# Shaping a minibinder against toxin ParE4

The target was toxin ParE4 from Brevundimonas.

Target sequence: MTRLRLSEDAEADLRLIFWQGLEMFGARQTETYISGLEDQLQQLLLFPDTGRLHTDIQPPVRVQPYGAHVIIYEHIDDIVAVLRIRSAREDWTASPLGSDWP

Starting binder: QPFYDEENGRYTLSQRDLSFFFRMLFPFMTRPLSKEEKEELVLKEAKRYGVSEENIEGVYRLVLRAARR

Co-folded model of the target and the binder:
Amino acid sequence: MTRLRLSEDAEADLRLIFWQGLEMFGARQTETYISGLEDQLQQLLLFPDTGRLHTDIQPPVRVQPYGAHVIIYEHIDDIVAVLRIRSAREDWTASPLGSDWP
Amino acid sequence: QPFYDEENGRYTLSQRDLSFFFRMLFPFMTRPLSKEEKEELVLKEAKRYGVSEENIEGVYRLVLRAARR
């Protein structure tokens, strides 16, 4: 069965999404948003090739939009490896795996 | 195939493990739980979600890491 792996960067992204949501919108809206993010991750475990494959980016990654974010991941064997959860408003196509900010 | 990759500090989560992870994340982020309260909640919810005994501690550590301020 397909399993999920979170990179350390994706864990940090999730933490930031949570704290920013709490600060800006409060616990109820943040809980709803994060629950939807989980639902999207569960859907990717069922249908791992749903995200559009970006072969013009090296290394190639799959991208699945969710709300104000995009889930950047790989599907390798029976693993959905989530690499980043980036803001949809960023230019993540220029630096999908990294941050330009110190 | 391994649940925890010690060299890279990465966990490989089943659907059940992932549900358990997200279930624990919110209270760990939002409630001032003691270590004992966290452990009690983890054991209670792990049983409810049917997480294997060998995975409980790993997912708990992952939640602690993800919820770290």

All structures and changes in binding described here came from computation, with none measured in the laboratory.

## The binder's first helix and the loop before it

Round 1 made L18H+F22K in the binder's first helix. L18 had rested against the target's L4, L41 and Q42, and F22 against its L14, I34, E38 and L41. Predicted affinity fell sharply. The variant could not be placed reliably, probably because polar side chains suited this largely greasy surface poorly.

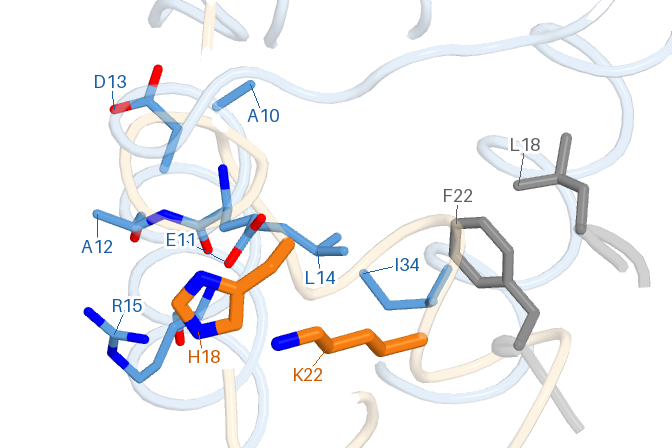
F22K and L18H laid onto the earlier pose, with old side chains gray, new ones orange and target residues, including L14 and I34, blue. Each close-up shows one of several predicted models, with close polar atoms joined by dashes; the description keeps to bonds found in a majority of the models.

Round 2 tried F22Y+A66D, adding a hydroxyl to that same phenylalanine and a charge to a third-helix alanine that had grazed the target's R15. The variant was a far poorer predicted binder. It adopted another pose, in which neither new residue held a steady contact. Burying the hydroxyl may have been costly, or the aspartate may have been repelled by the target's E11.

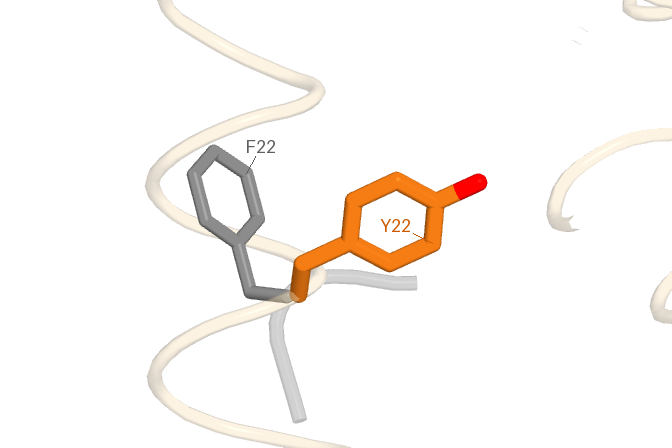
F22Y, with the old binder laid onto the new pose and no target residue near enough to draw.

Round 3 combined F22R+R69Q, changing the ring beside the target's L14 and I34 and the terminal arginine that lay on its W19. The design was predicted to bind much more weakly. No dependable pose emerged, consistent with a site that wanted an uncharged residue at binder position 22.

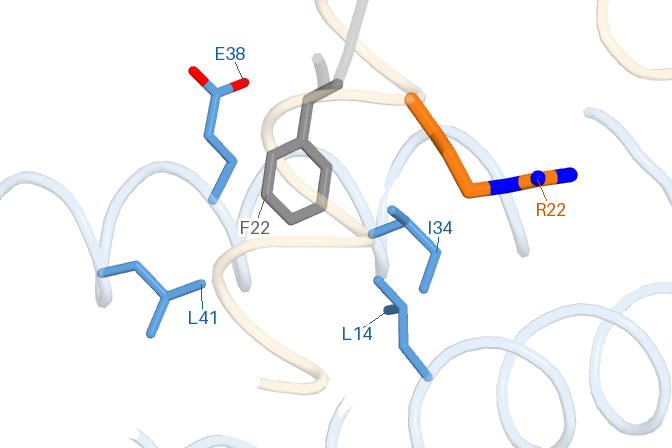
F22R laid onto the earlier pose, among the target's L14, I34, E38 and L41.

In round 4 came L13F+L18T. The binder's L13, in the loop before the first helix, had hydrogen-bonded backbone to backbone with the target's L4, which L18 also touched. The pair came out far behind in the prediction. The binder shifted pose, leaving both positions without lasting contacts. Threonine, shorter and more polar, may have been unable to fill the leucine's place.

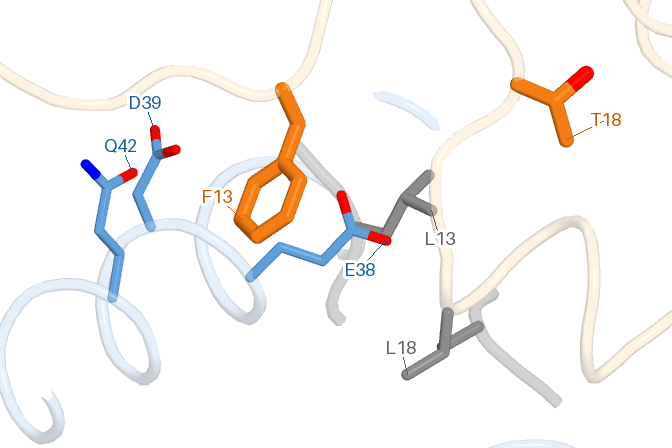
L18T and L13F, with the old binder laid onto the new pose near the target's E38, D39 and Q42.

Round 5 introduced T12Y+F26K. T12 had leaned on the target's R3 and hydrogen-bonded to its R5, while F26, in the first helix, had touched the target's F18, T30 and E31. Predicted affinity rose, and this became the running best. Y12 lay across the target's R3, R5 and I79, and K26 kept contact with its F18 and E31 while hydrogen-bonding to its S35. A broad ring plausibly suited the long arginine side chains, and lysine offered both a greasy stem and a polar tip. Either mutation could have supplied the gain.

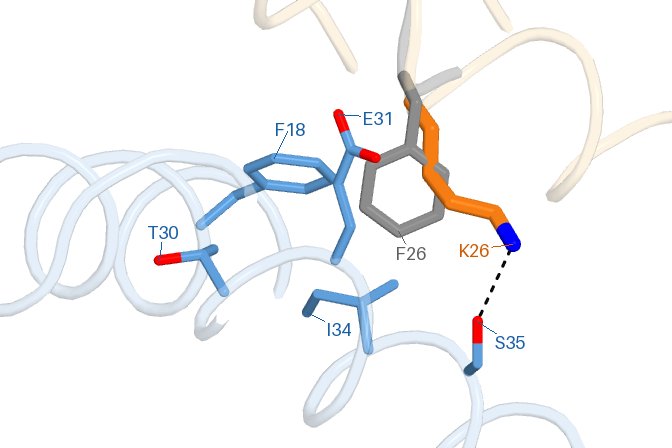
F26K beside the target's F18, T30, E31, I34 and S35.

Round 6 added L13I+F22Y to the new running best, again altering the backbone partner of the target's L4 and the ring against its L14. A much weaker binder was expected, and no trustworthy pose was found. Tyrosine at 22 had now fared badly with two different partners, suggesting that even one hydroxyl was unwelcome there.

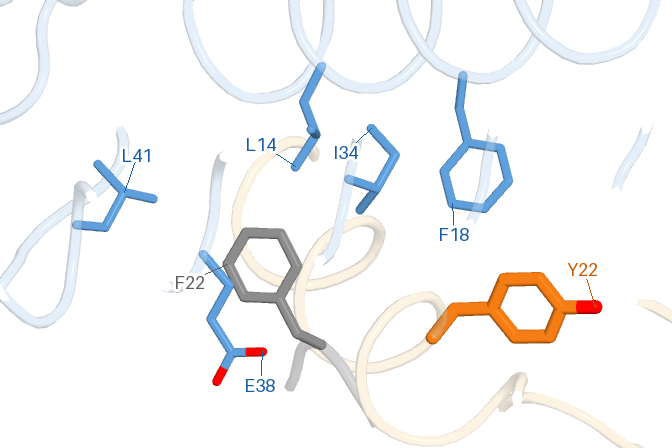
F22Y laid onto the earlier pose, near the target's L14, F18, I34, E38 and L41.

## The third helix and the edges of the interface

Round 7 made L62Y+A66Q in the third helix. L62 had only brushed the target's E11, and A66 had a backbone hydrogen bond with its R15. Predicted affinity dropped steeply. Both new residues hydrogen-bonded to E11, and Q66 also to R15, but the binder's R65, R68 and R69 lost contacts with the target's R15 and W19. The larger side chains may have pushed the end of the binder out of position, so that extra hydrogen bonds did not pay.

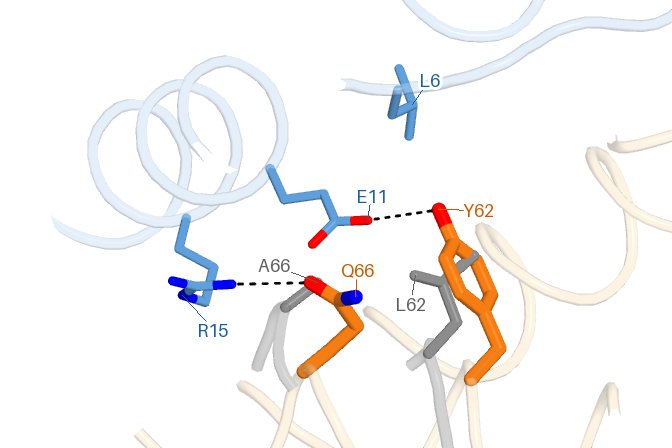
A66Q and L62Y by the target's L6, E11 and R15.

Round 8 tested Q15R+I56V. Q15, in the first helix, had a backbone hydrogen bond with the target's Q42 and touched its L45; I56, in the third, had no regular partner. Predicted affinity was essentially unchanged, and the running best stayed. The arginine added another hydrogen bond to Q42 and reached the target's L46, while V56 remained off the interface. Such contacts, probably exposed to water, seemed to be worth little.

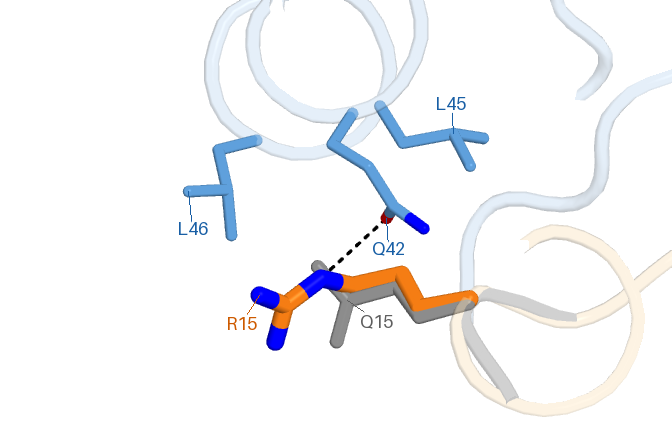
Q15R with the target's Q42, L45 and L46.

Round 9 paired L13F+R69G, changing the residue bonded to the target's L4 backbone and the one lying on its W19. The variant was predicted to bind more weakly. F13 kept the backbone bond and added packing against the target's L4 and L6, whereas G69 scarcely reached W19 and the binder's Q1 left the target's I79. The bulkier ring or a more flexible tail could have been responsible.

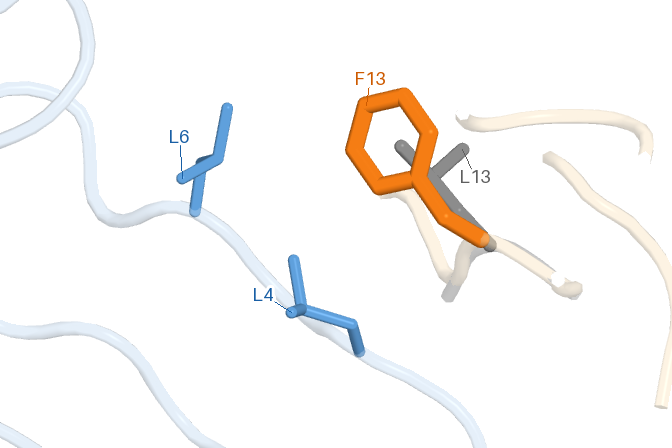
L13F against the target's L4 and L6.

Round 10 brought F21Y+L62R. F21, in the first helix, had sat against the target's L6 and L14, and L62 had skimmed its E11. This was a much poorer predicted binder. Y21 touched the same leucines and R62 formed a salt bridge with E11, but the binder's A66 lost its bond to the target's R15. A hydroxyl among leucines may have been costly, or a longer residue at 62 may again have displaced the helix.

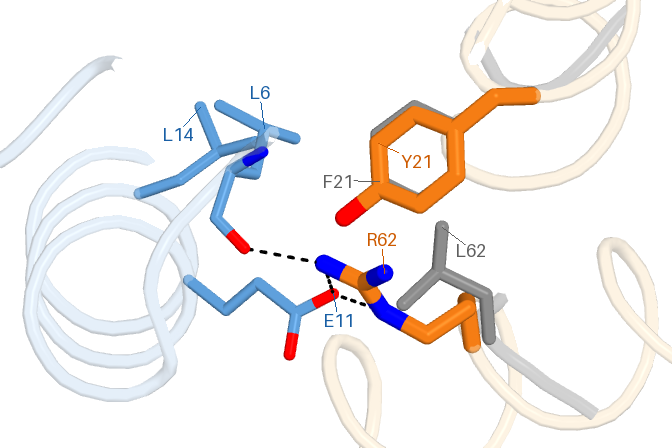
F21Y and L62R near the target's L6, E11 and L14.

Round 11 tried M29V+A66K. M29, late in the first helix, had touched the target's F18, and A66 had bonded through its backbone to the target's R15. The design came out far behind in the prediction. V29 reached both F18 and W19, but K66 held no stable contact, and the binder's L25 came away from the target's L14. Lysine may have been too large beside R15, though valine's poor fit to helices could also have mattered.

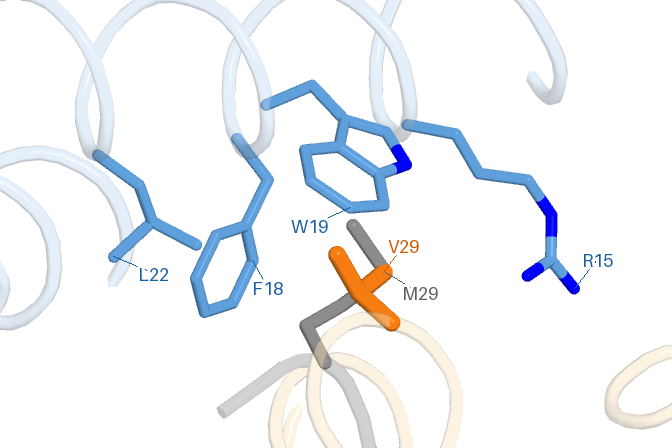
M29V among the target's R15, F18, W19 and L22.

## The binder's framework and the rim of the site

Round 12 made E6P+V59L, in an early loop and the third helix, where neither old residue had steadily touched the target. The variant was predicted to bind more tightly and became the running best. The new residues also stayed off the interface, but contacts shifted elsewhere. K26 traded its bond to the target's S35 for a salt bridge with E31, M29 reached the target's R15, and R65 settled against its E8, while L25 and T30 each lost a contact. Proline may have stiffened the loop, or leucine improved the binder's internal packing; the contacts alone did not explain the gain.

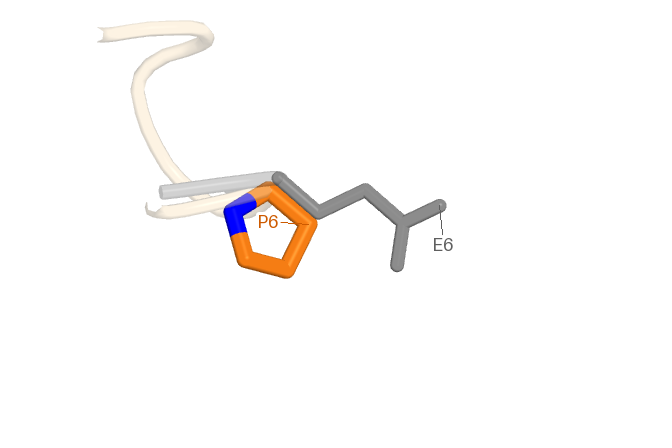
E6P, with no target residue close enough to be shown.

Round 13 applied S14N+Q15R to that design. S14, just before the first helix, had lightly touched the target's R3 and L45, and Q15 its Q42 and L45. The prediction showed about the same affinity, so neither was kept. N14 lay against R3, and the arginine repeated its extra contacts with Q42 and L46, again without evident benefit.

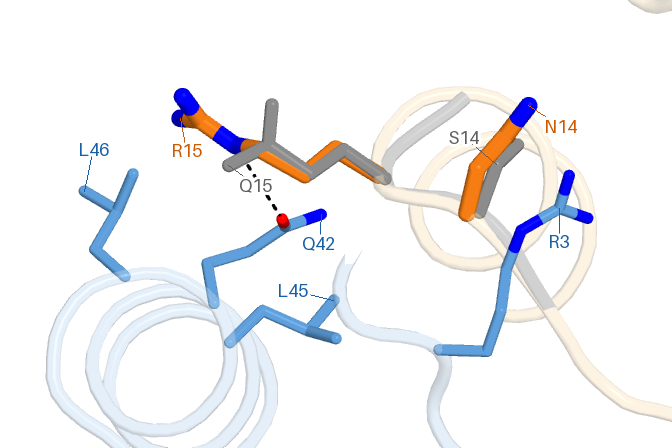
Q15R and S14N beside the target's R3, Q42, L45 and L46.

Round 14 combined S19H+R69L. S19, in the first helix, had hydrogen-bonded to the target's E38 and Q42, and R69 had covered part of its W19. Predicted affinity held level, leaving the running best in place. H19 bonded to and rested on E38, while L69 found no steady partner. The tail's contact with W19 therefore looked dispensable, unless histidine had compensated.

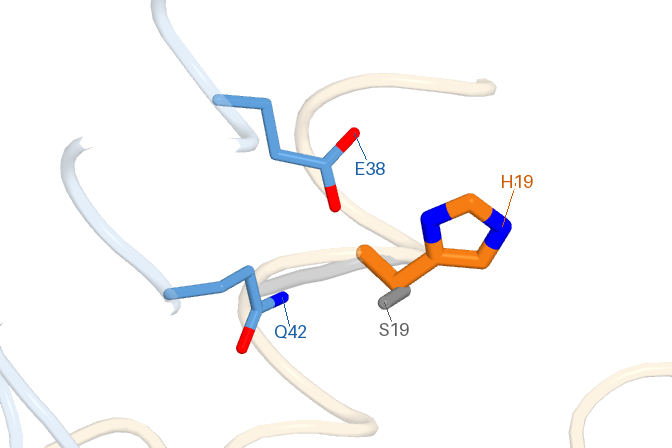
S19H with the target's E38 and Q42.

Round 15 tested S19K+M29L, changing the same serine and the methionine that now spanned the target's R15, F18 and W19. The variant finished about even in the prediction and was not carried forward. K19 made only glancing contact with the target's E38 and Q42, and L29 kept all three of methionine's partners. The serine's hydrogen bonds apparently mattered little, and leucine seemed a fair substitute on the aromatic patch.

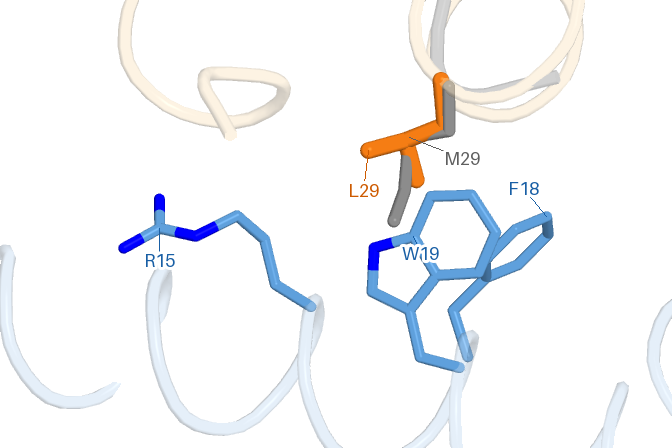
M29L against the target's R15, F18 and W19.

## The binder's C-terminal end and central contacts

Round 16 made R65K+A66G. R65 had formed salt bridges with the target's E8 and E11, A66 had nestled against E11, and both had backbone bonds to its R15. Predicted affinity fell a long way. K65 retained only the E8 bridge, and G66 hardly met R15. Arginine's broad charged group was probably better at spanning two glutamates, and glycine may have loosened the helix.

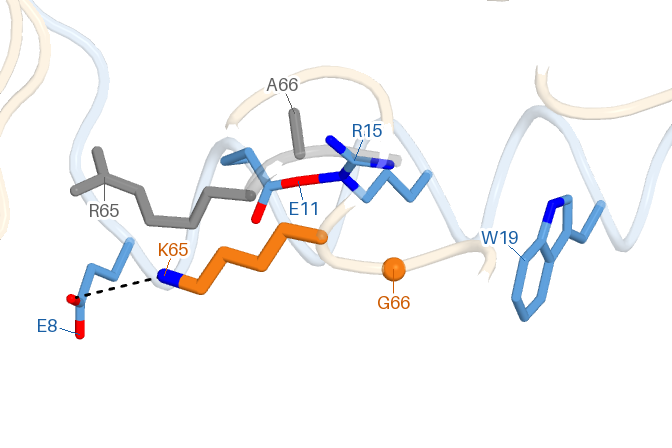
R65K and A66G by the target's E8, E11, R15 and W19.

Round 17 tried Y12I+R68W. Y12 had lain over the target's R3, R5 and I79; R68, in the tail, had a backbone bond to the target's R15 despite their like charges. The result was a poorer predicted binder. I12 kept the same partners and W68 the backbone bond, but the binder's R65 and A66 lost packing on the target's E8 and E11. Removing the repulsion was evidently not enough, perhaps because isoleucine covered less surface or tryptophan disturbed the helix end.

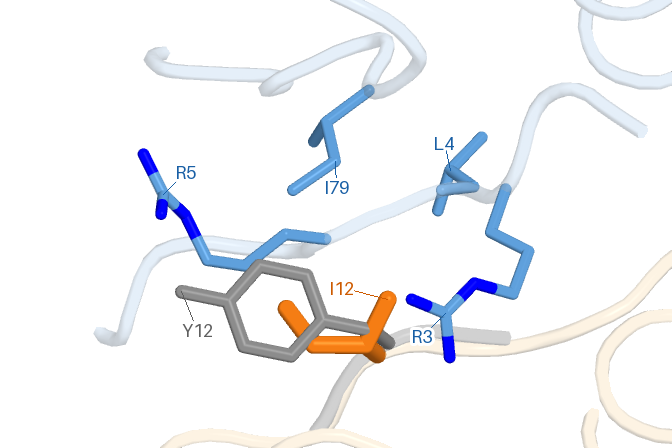
Y12I beside the target's R3, L4, R5 and I79.

Round 18 introduced Y11E+L18Q. The loop residue Y11 had just grazed the target's L4 and R5, while L18 had sat among its L4, L41 and Q42. The variant was expected to be a far weaker binder and had no reliable pose. Glutamine was the third polar replacement at 18 to accompany a large loss, although removing Y11 might also have harmed the fold.

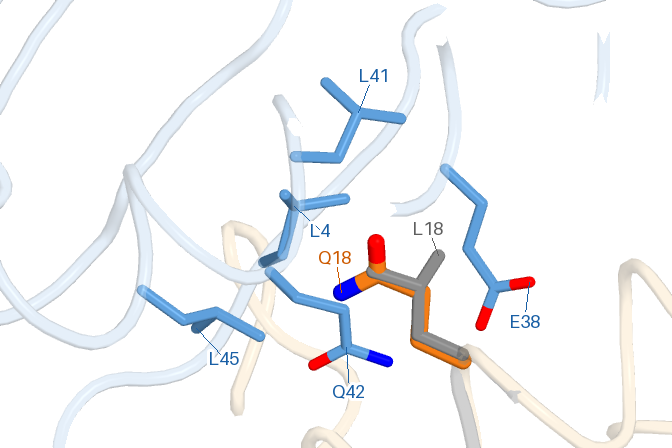
L18Q laid onto the earlier pose, near the target's L4, L41, Q42 and L45.

Round 19 paired L18D+K26M, replacing that leucine and the lysine that had touched the target's F18 and bridged to its E31. Predicted affinity plunged. No convincing pose remained, most likely because a charge had been placed against the target's leucines, though the lost salt bridge could have contributed.

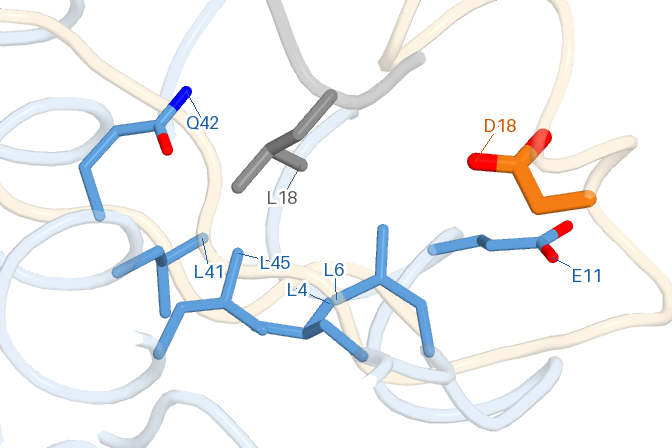
L18D laid onto the earlier pose, with the target's L4, L6, L41, Q42 and L45.

## What ParE4 wanted from a binder

The best design came from round 12 and carried E6P+T12Y+F26K+V59L. It was predicted to bind far more tightly than the start, with a confidently modelled interface.

Final binder: QPFYDPENGRYYLSQRDLSFFFRMLKPFMTRPLSKEEKEELVLKEAKRYGVSEENIEGLYRLVLRAARR

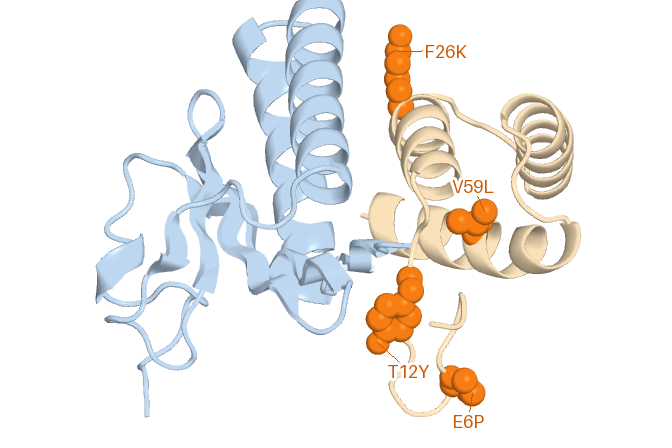
The final complex, with the target pale blue, the binder pale orange and the side chains changed from the start as orange spheres.

Because mutations always came in pairs, the lessons for single positions remained inferences. The predictions favored a hydrophobic centre, with the binder's L18, F21 and F22 against the target's L4, L6, L14, I34 and L41. Every variant that put a polar or charged group at these positions, even a tyrosine hydroxyl, was a much poorer predicted binder.

Around that centre, they favored tyrosine at binder position 12 over the target's R3, R5 and I79, leucine at 13 with its backbone bonded to the target's L4, lysine at 26 near the target's E31, and methionine or leucine at 29 on the target's F18 and W19. In the third helix they favored R65 between the target's E8 and E11, alanine at 66, and no larger residue at 62. Binder positions 14, 15 and 19 were tolerant, and P6 with L59 helped from outside the interface. Above all, the predictions argued against making the centre polar or crowding the third helix to gain another hydrogen bond or salt bridge.